# Fitting an antibody Fv to a LytTR domain

A site that mixes exposed backbone, hydrophobic side chains and charges of both signs poses a problem: a binder must displace water from it while replacing the hydrogen bonds that water supplied. Here the site belonged to the LytTR family transcriptional regulator DNA-binding domain-containing protein of Brochothrix thermosphacta. Every structure and change in binding below was computed, and none was measured in the lab.

Target sequence: MSKKIRLPCENILYFEKKRRLVIITTLHEVFSPYLTTTEVLKQLDTSFIQIHRSYIINSRYVINSGNNKVTVTDSHEEIINLPIGRTFQQSVKQKLRRL

Starting Fv: VH: EVQLVESGGGLVQPGGSLRLSCAASGFTFSDAWMNWVRQAPGKGLEWVGEIKTKAKDYTTHYAESVKGRFTISRDDSKNSLYLQMNSLKTEDTAVYYCARGNQPYISLGGVPDDDYPWGQGTTVTVSS VL: DIVMTQTPLSLSVTPGQPASISCKSSQSLGNGYVPTQLNWVLQKPGQSPQRLIYEVSNRDSGVPDRFSGSGSGTDFTLKISRVEAEDVGVYYCMQSLNLITFGQGTKLEIK

Structure prediction before any mutation:
């Protein structure tokens, strides 16, 4: 019997869909539950932005964005570059400008 | 074991000021939204206000009855929550509790987290 | 701001009999994807409040299984299958979806 894990959304940097798993990278550790991207998005507020069919980022941790990538970082100066999918480029540009 | 211990209550005249403290232990205080709740003698529970985390820029919200008079702050390095009460009125007489706030989260399977105790509270009496 | 309305405001129950408390919110507390943020709190005479039920139906540690919570959307219920003398006190429903608001409280007494 495993314990229910509550991950504060504000501690989450980004999600990565990897086959049957969603990799959840947080400020402290990484989780790999069996979830779909749809199930994840339904639990998130508007500070989370899908940038790729496989990536959802927390806009709170974005330090830079270009046309093809978003850069996120944690409080420990780890830098993570994530691709923006072609079909997501316009929506990402609009959503990040408003933030 | 999660513990919350309120302190700083006492007698104060109307118009006076008082500062309450809440010492937290047994959880990662800096990751938690925190609240003040009060209970006037013989009355129900009343939410006073909240303070969020550094990730939410320490944003605060207050009940209308205390807005402009009360200020919530926190010191994450000391695991401490504070309530500065100014311009006190007799209707502010109550037992004051601090409590962990509920915040947006993702739930991953397993047995639910059930460690959300209340402290004993600290009594504030505003009287001539 | 979400208003929580409890009924009844007072209950007088013979020991061993069931009790039921209703709580209605002015807005839906759930969307079906995240846990519904509806809690039940008991304050026994002379004591601090203690949480009994969180996320509608989950009992906190040490809470007897005669306590059960149910409901969805705007309508929630706390049931005690067999009231005991130690159950006296004031029961509050509490939403924590948007800030925190409490119901008015329901005083449970033994007759």
């Amino acid at each position: 019997m495993s314990k229910k894990i509550r991950l504060p959304c504000e501690n989450i940097l980004y999600f990565e869909k990897k086959r049957r798993l969603v990799i959840i990278t947080t400020l402290h550790e990484v989780f790999s539950p069996y979830l779909t991207t749809t199930e994840v998005l339904k639990q998130l507020d508007t500070s989370f932005i899908q940038i790729h069919r496989s990536y959802i980022i927390n806009s709170r941790y974005v330090i830079n964005s270009g046309n093809n990538k978003v850069t996120v970082t944690d409080s420990h100066e780890e830098i993570i570059n994530l691709p923006i999918g072609r079909t997501f480029q316009q929506s990402v540009k609009q959503k990040l400008r408003r933030l | 074991e999660v513990q919350l211990v309120e302190s700083g209550g006492g007698l104060v005249q109307p118009g006076g000021s008082l500062r309450l403290s809440c010492a937290a232990s047994g959880f990662t205080f800096s990751d938690a939204w925190m609240n003040w709740v009060r209970q006037a003698p013989g009355k129900g529970l009343e939410w006073v206000g909240e303070i969020k985390t550094k990730a939410k820029d320490y944003t605060t919200h207050y009940a209308e009855s205390v807005k402009g008079r009360f200020t919530i702050s926190r010191d994450d390095s000391k695991n401490s929550l504070y309530l500065q009460m100014n311009s006190l009125k007799t209707e502010d007489t109550a037992v004051y509790y601090c409590a962990r706030g509920n915040q947006p989260y993702i739930s991953l399977g397993g047995v639910p987290d059930d460690d959300y105790p209340w402290g004993q509270g600290t009594t504030v009496t505003v009287s001539s | 701001d979400i208003v929580m309305t409890q009924t009844p405001l007072s209950l007088s129950v013979t020991p061993g009999q069931p009790a039921s408390i209703s709580c209605k919110s002015s807005q839906s507390l759930g969307n079906g994807y995240v846990p519904t943020q509806l809690n039940w709190v008991l304050q026994k005479p002379g004591q601090s409040p203690q949480r009994l039920i969180y996320e509608v139906s989950n009992r906190d540690s040490g809470v007897p299984d005669r306590f059960s919570g149910s409901g969805s959307g705007t309508d929630f219920t706390l049931k005690i299958s067999r009231v005991e003398a130690e159950d006296v006190g004031v029961y509050y429903c509490m939403q924590s979806l948007n800030l925190i608001t409490f119901g008015q409280g329901t005083k449970l007494e033994i007759k």

Numbering is sequential along each chain and follows no antibody scheme. Binder residues are marked VH or VL.

At the start, CDR-H3 paired its backbone with the target's, including at I5, L7 and C9. VH W33 and T53 hydrogen-bonded to target E10, VH D31 to target N11 and H28, and VL E55 formed salt bridges with target K4 and R6. Each variant was made from the best design so far, called the baseline.

## 1. VH position 106

Owing to the substitution of I to F at VH position 106, the complex was predicted to strengthen greatly. In CDR-H3, isoleucine had rested against target C9, Q43 and L44. Phenylalanine kept the backbone hydrogen bond to target L7 and packed against I12, F15, I24, L35, V40, Q43 and L44.

The larger ring probably filled a hydrophobic pocket that isoleucine had only begun to enter, outweighing the loss of backbone bonds from VH V111 to target S2 and K4. This variant became the baseline.

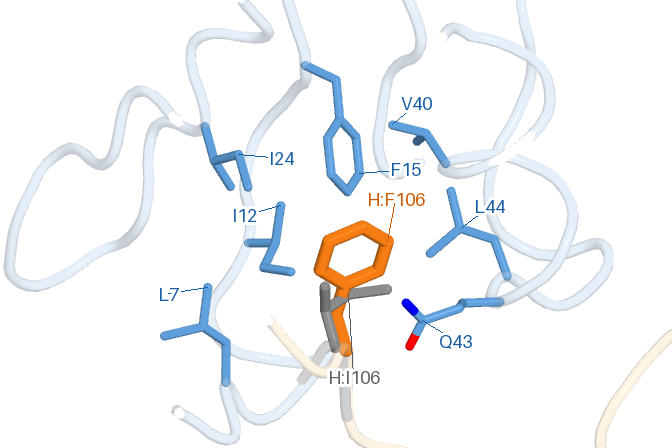
I to F at VH 106, with the old side chain gray, the new one orange, and target L7, I12, F15, I24, V40, Q43 and L44 blue. These views use one predicted model apiece and draw its polar contacts as dashes; the text counts only contacts that most of the models share.

## 2. VH positions 107 and 112

The computed outcome of S to G at VH position 107 and P to E at VH position 112 was a less stable complex. Glycine preserved the backbone bond to target Q43, but glutamate only grazed target K4 and R6, where proline had packed. VH L108 also lost target I24. Both substitutions allow more backbone freedom, so the loop may have loosened. The baseline stood.

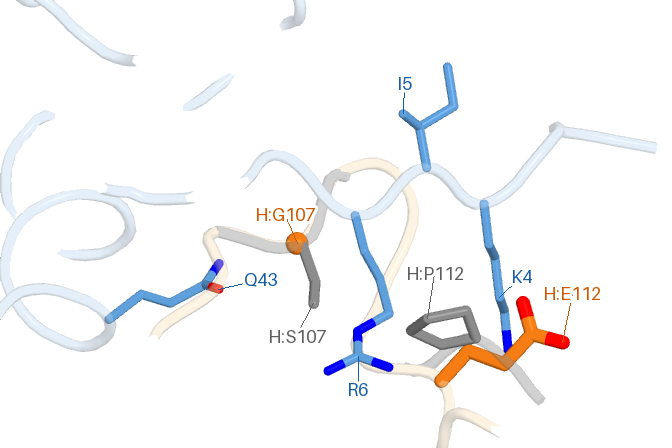
S to G at VH 107 and P to E at VH 112, with target K4, I5, R6 and Q43.

## 3. VH positions 105, 109 and 116

For Y to N at position 105, G to R at position 109 and Y to S at position 116, all in VH, the predicted effect on binding was strongly unfavorable. VH Y105 had covered target R6, L7 and P8, while the other positions were peripheral. The variant could not be placed reliably, so lost aromatic packing, or repulsion between arginine and target K3 and K4, remained guesses. It was dropped.

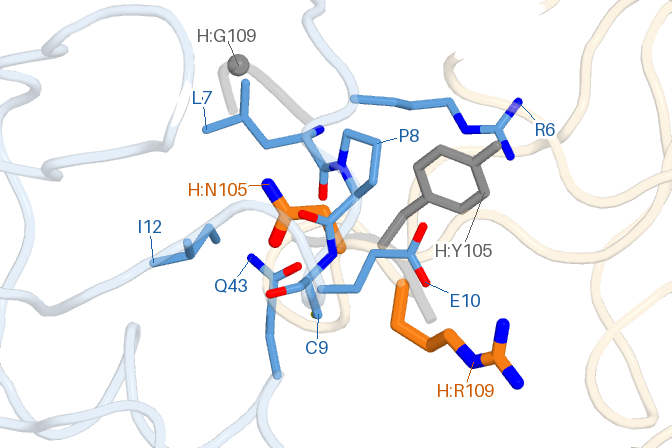
Y to N at VH 105 and G to R at VH 109, laid onto the earlier design's pose, with target R6, L7, P8 and neighbors.

## 4. VH positions 56, 103 and 105

Modelling suggested that K to L at position 56, Q to G at position 103 and Y to W at position 105, all in VH, left affinity far lower than before. VH K56 had leaned on target E10, Q103 had brushed target P8 and E10, and Y105 had lain along target R6 to P8. No trustworthy pose emerged to explain the result, and the baseline was kept.

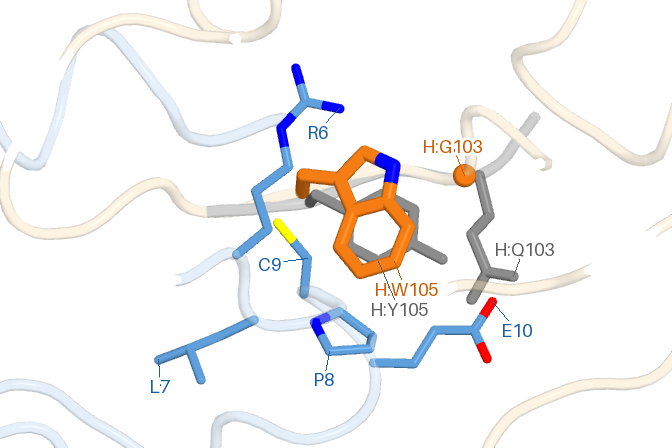
Y to W at VH 105 and Q to G at VH 103, with target R6 through E10.

## 5. VH position 31

With D to T at VH position 31, predicted affinity went sharply down. This CDR-H1 aspartate had hydrogen-bonded to target N11, whereas threonine sat against target P8. The new packing apparently did not repay the lost polar contact, so aspartate stayed.

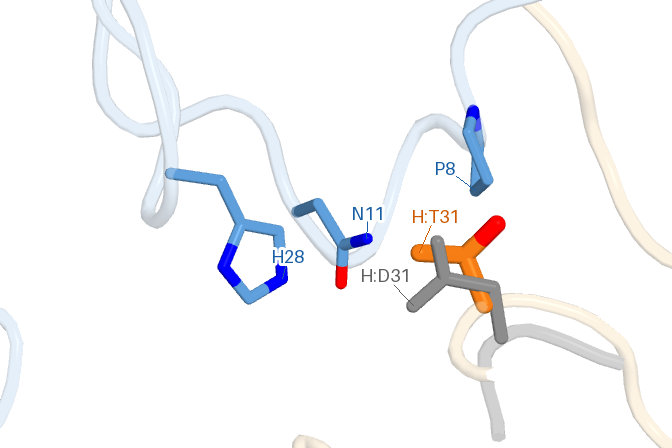
D to T at VH 31, with target P8, N11 and H28.

## 6. VH positions 109 and 112

Owing to G to D at VH position 109 and P to W at VH position 112, the modelled complex weakened. Aspartate found no lasting partner, although glycine had been near target K3 and K4. Tryptophan lay against target K3, K4 and I5 but gave up proline's contact with R6, and VH L108 lost target I24. The bulky ring may have shifted the loop. Neither substitution was kept.

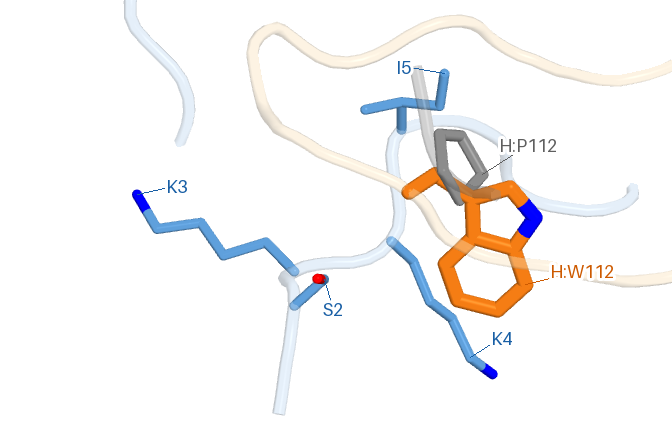
P to W at VH 112, with the old binder laid onto the new pose beside target S2, K3, K4 and I5.

## 7. VH position 114

The computed outcome of D to E at VH position 114 was an essentially unchanged complex. Both acids packed against target R6 and formed a salt bridge with it, suggesting that the flexible arginine could accommodate either length. The baseline retained aspartate.

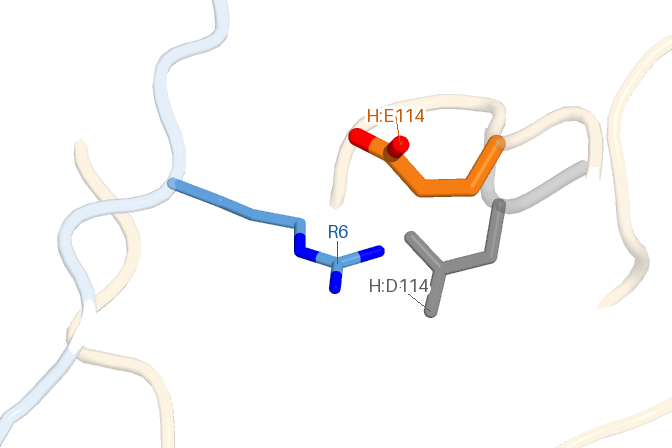
D to E at VH 114, with target R6.

## 8. VH positions 31, 108 and 109

For D to S at position 31, L to Y at position 108 and G to E at position 109, all in VH, the expected effect on binding was strongly unfavorable. Serine maintained the bond to target N11, and glutamate merely skimmed target S2 to K4. Tyrosine kept the backbone bond to target I5 but traded leucine's packing with L7 and F31 for I5 and L35.

VH F106 also lost target L44, VH P112 lost target R6, and VL V34 lost target D45. Tyrosine may have crowded the hydrophobic patch, though its effect was not isolated. The baseline held.

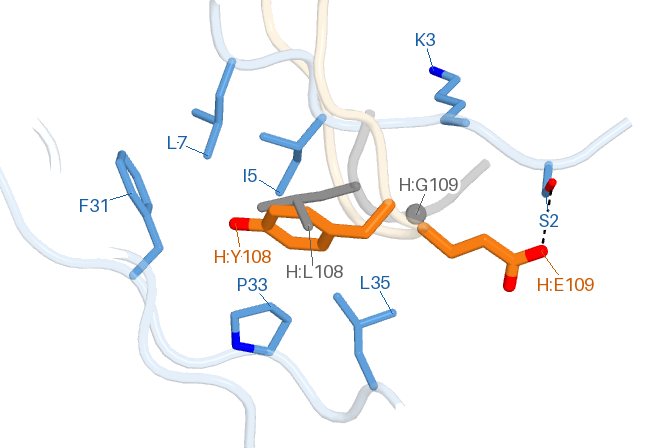
L to Y at VH 108 and G to E at VH 109, with target residues including I5, L7, F31, P33 and L35.

## 9. VH positions 111 and 114

Modelling suggested that V to K at VH position 111 and D to Q at VH position 114 left affinity lower than before. Lysine, like valine, scarcely reached target K4, while glutamine lost aspartate's packing and salt bridge with target R6. A more positive loop probably suited this basic stretch poorly. The variant was set aside.

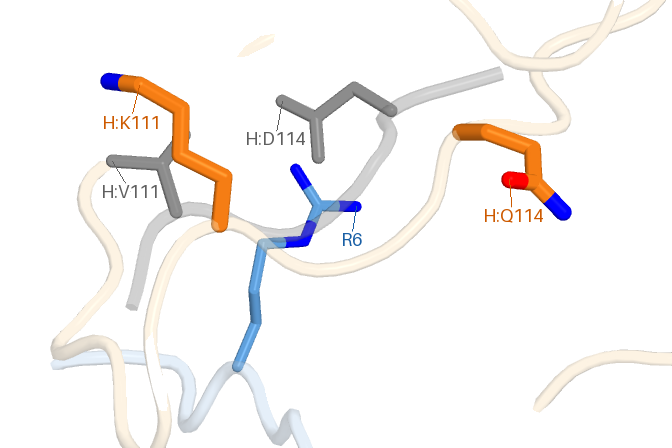
D to Q at VH 114 and V to K at VH 111, with target R6.

## 10. VH positions 55, 111 and 114

With A to P at position 55, V to D at position 111 and D to E at position 114, all in VH, predicted affinity went up. In CDR-H2, proline kept alanine's packing against target E10 and added a backbone hydrogen bond to target R60. Where valine had hardly met the target, VH D111 formed a salt bridge with target R6, and VH E114 preserved the existing one.

Extra negative charge or a stiffer CDR-H2 could have helped, since the substitution at VH 114 had been neutral alone. All three entered the baseline.

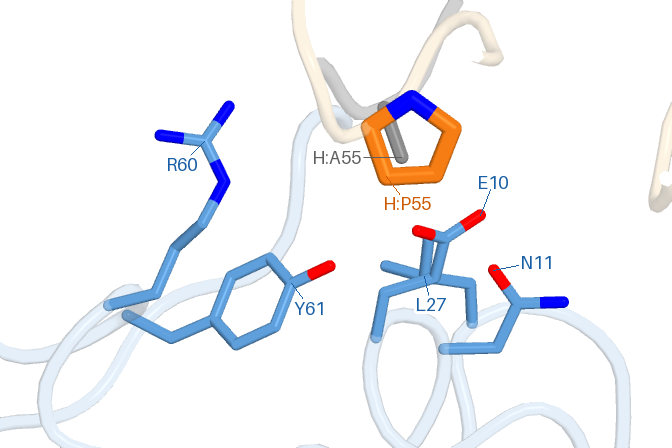
A to P at VH 55, with target E10, N11, L27, R60 and Y61.

## 11. VH position 56 and VL position 100

Owing to K to S at VH position 56 and I to L at VL position 100, the modelled complex strengthened. Lysine had only rested against target E10, whereas serine hydrogen-bonded to it. VL 100, in CDR-L3, had no persistent target contact before or after. Elsewhere, VH D31 gained a bond to target H28, VH L108 packed against target I5, and VH E114 against target R6.

Serine offered the more direct explanation, but an indirect contribution from leucine could not be excluded. Both were carried forward.

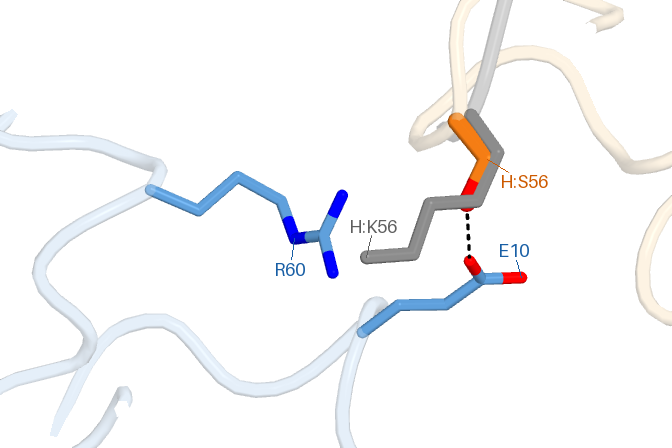
K to S at VH 56, with target E10 and R60.

## 12. VH positions 55 and 105, VL position 33

The computed outcome of P to K at VH position 55, Y to I at VH position 105 and Y to H at VL position 33 was a destabilized complex. Lysine exchanged proline's contacts with target E10 and R60 for packing against Y61. Isoleucine still covered target R6 to P8, but histidine, in CDR-L1, lost tyrosine's hold on target D45 and T46. VH E114 also slipped off target R6. Any of these losses could have mattered, and the baseline stood.

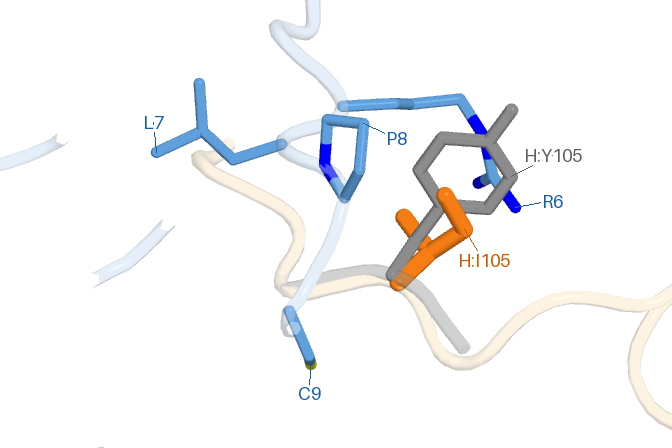
Y to I at VH 105, with target R6, L7, P8 and C9.

## 13. VH positions 55, 56 and 114

For P to A at position 55, S to Y at position 56 and E to D at position 114, all in VH, the predicted effect on binding was strongly unfavorable. Alanine reproduced proline's contacts. Tyrosine lay against target E10 and R60 without serine's hydrogen bond, and aspartate no longer held target R6, although it had in earlier designs. The latter two changes seemed the likelier causes. Nothing was carried forward.

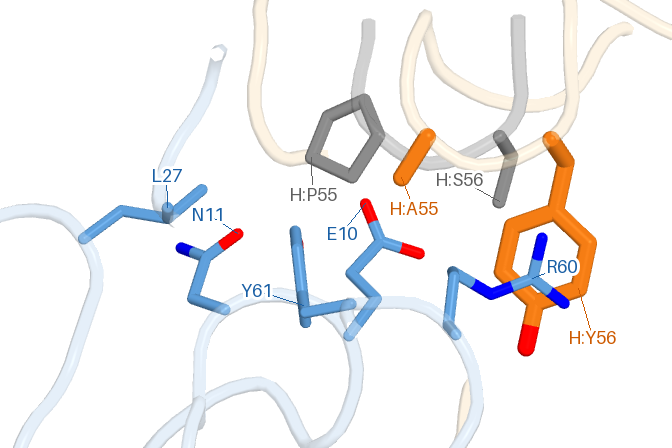
P to A at VH 55 and S to Y at VH 56, with target E10, N11, L27, R60 and Y61.

## 14. VH positions 55, 103 and 110

Modelling suggested that P to A at position 55, Q to G at position 103 and G to P at position 110, all in VH, left affinity far lower than before. VH P55 had engaged target E10 and R60, while the other two had made only glancing contact. Moving glycine and proline around can reshape a loop, but without a dependable pose the cause stayed unresolved. The baseline was unchanged.

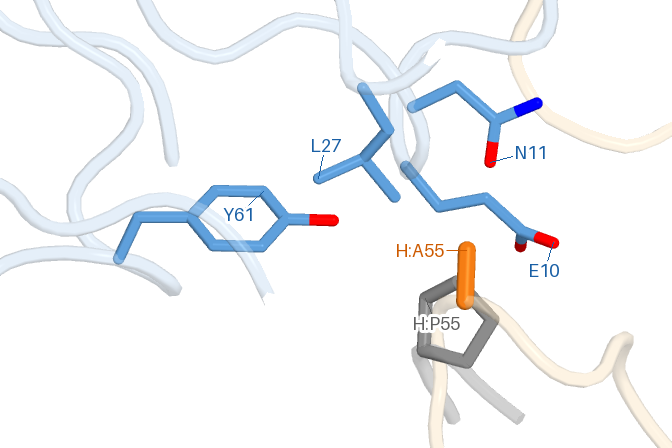
P to A at VH 55, with target E10, N11, L27 and Y61.

## 15. VH positions 106 and 110, VL position 33

With F to L at VH position 106, G to P at VH position 110 and Y to F at VL position 33, predicted affinity went down. Leucine contacted target L7, I12, F15 and Q43 but no longer reached I24, L35, V40 or L44, although VH L108 picked up target I24. Proline remained peripheral, and VL F33 lost target D45 and T46. An underfilled pocket plausibly contributed, and the variant was discarded.

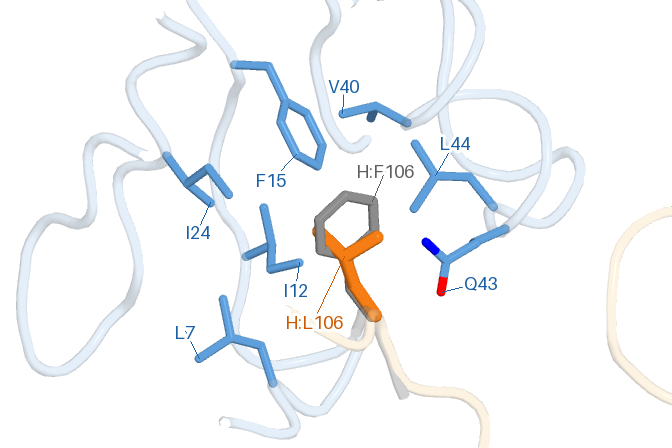
F to L at VH 106, with target L7, I12, F15, I24, V40, Q43 and L44.

## 16. VH positions 106, 111 and 114

Owing to F to I at position 106, D to E at position 111 and E to D at position 114, all in VH, the modelled complex weakened greatly. Isoleucine, like leucine, fell short of target I24, L35, V40 and L44. Either acid at VH 111 only brushed target K4 in this background, and VH D114 lost target R6. The result fitted a preference for the aromatic ring, though the acids may have shared the blame. The baseline held.

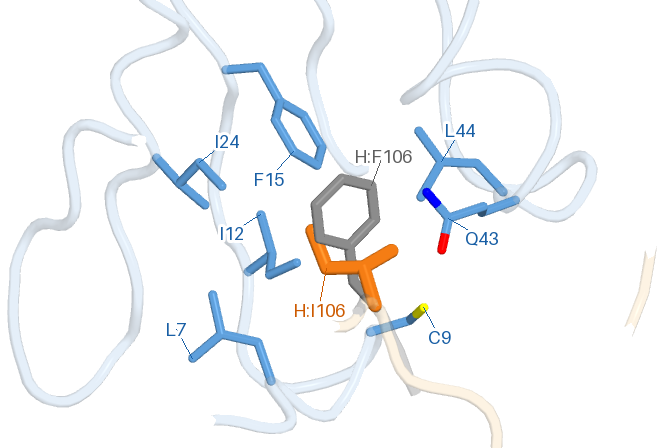
F to I at VH 106, with target L7, C9, I12, F15, I24, Q43 and L44.

## 17. VH positions 104 and 110, VL position 33

The computed outcome of P to V at VH position 104, G to Q at VH position 110 and Y to F at VL position 33 was a much less stable complex. Valine kept proline's backbone bond and packing with target C9, while glutamine found no steady partner. VL F33 lost target D45 and T46, although VL V34 picked up the former, and VH L108 lost target L7. These shifts did not clearly explain so large a drop; altered loop shape may have contributed. The variant was not kept.

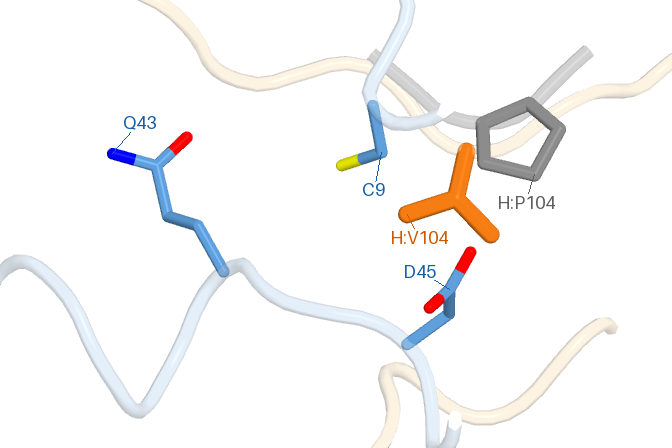
P to V at VH 104, with target C9, Q43 and D45.

## What this target wants from a binder

The best design was variant 11, predicted to bind far better than the start. It carried VH P55, S56, F106, D111 and E114, together with VL L100.

Final Fv: VH: EVQLVESGGGLVQPGGSLRLSCAASGFTFSDAWMNWVRQAPGKGLEWVGEIKTKPSDYTTHYAESVKGRFTISRDDSKNSLYLQMNSLKTEDTAVYYCARGNQPYFSLGGDPDEDYPWGQGTTVTVSS VL: DIVMTQTPLSLSVTPGQPASISCKSSQSLGNGYVPTQLNWVLQKPGQSPQRLIYEVSNRDSGVPDRFSGSGSGTDFTLKISRVEAEDVGVYYCMQSLNLLTFGQGTKLEIK

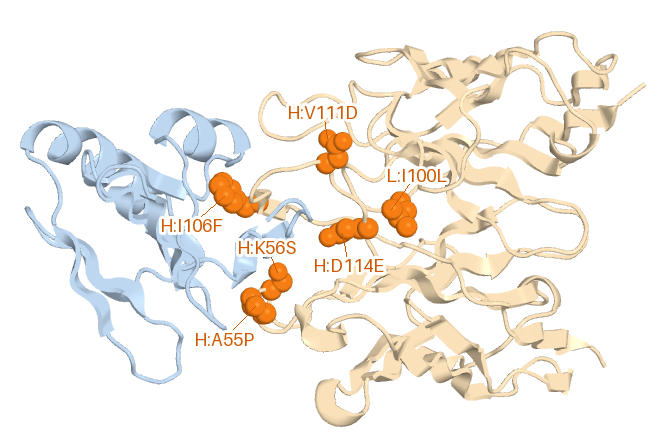
The whole final complex, with the target pale blue, the binder pale orange and side chains that differ from the start as orange spheres.

The predictions favored a CDR-H3 whose backbone paired with target C9, L7 and I5 through VH P104, F106 and L108. The clearest side-chain preference was phenylalanine at VH 106, filling the pocket around target I12, F15, V40 and L44. Beside it, VH Y105 covered target R6 to P8, and VH L108 lay against target F31 and P33.

Around that core, they favored hydrogen-bond donors for target E10, supplied by VH W33, T53 and a small S56, with VH P55 alongside and VH D31 serving target N11 and H28. Acids suited the surroundings of target R6, although the pairing varied: in the final complex VL E55 made the salt bridge, while VH E114 and P112 packed against the arginine. VL Y33 covered target D45 and T46.

The predictions disfavored threonine at VH 31. They also disfavored variants with aliphatic residues at VH 106, tyrosine at VH 56 or 108, a more positive loop near target R6, or replacements for VL Y33 or the prolines and glycines of CDR-H3. Most of these warnings came from combined substitutions, so they were less certain for any single position.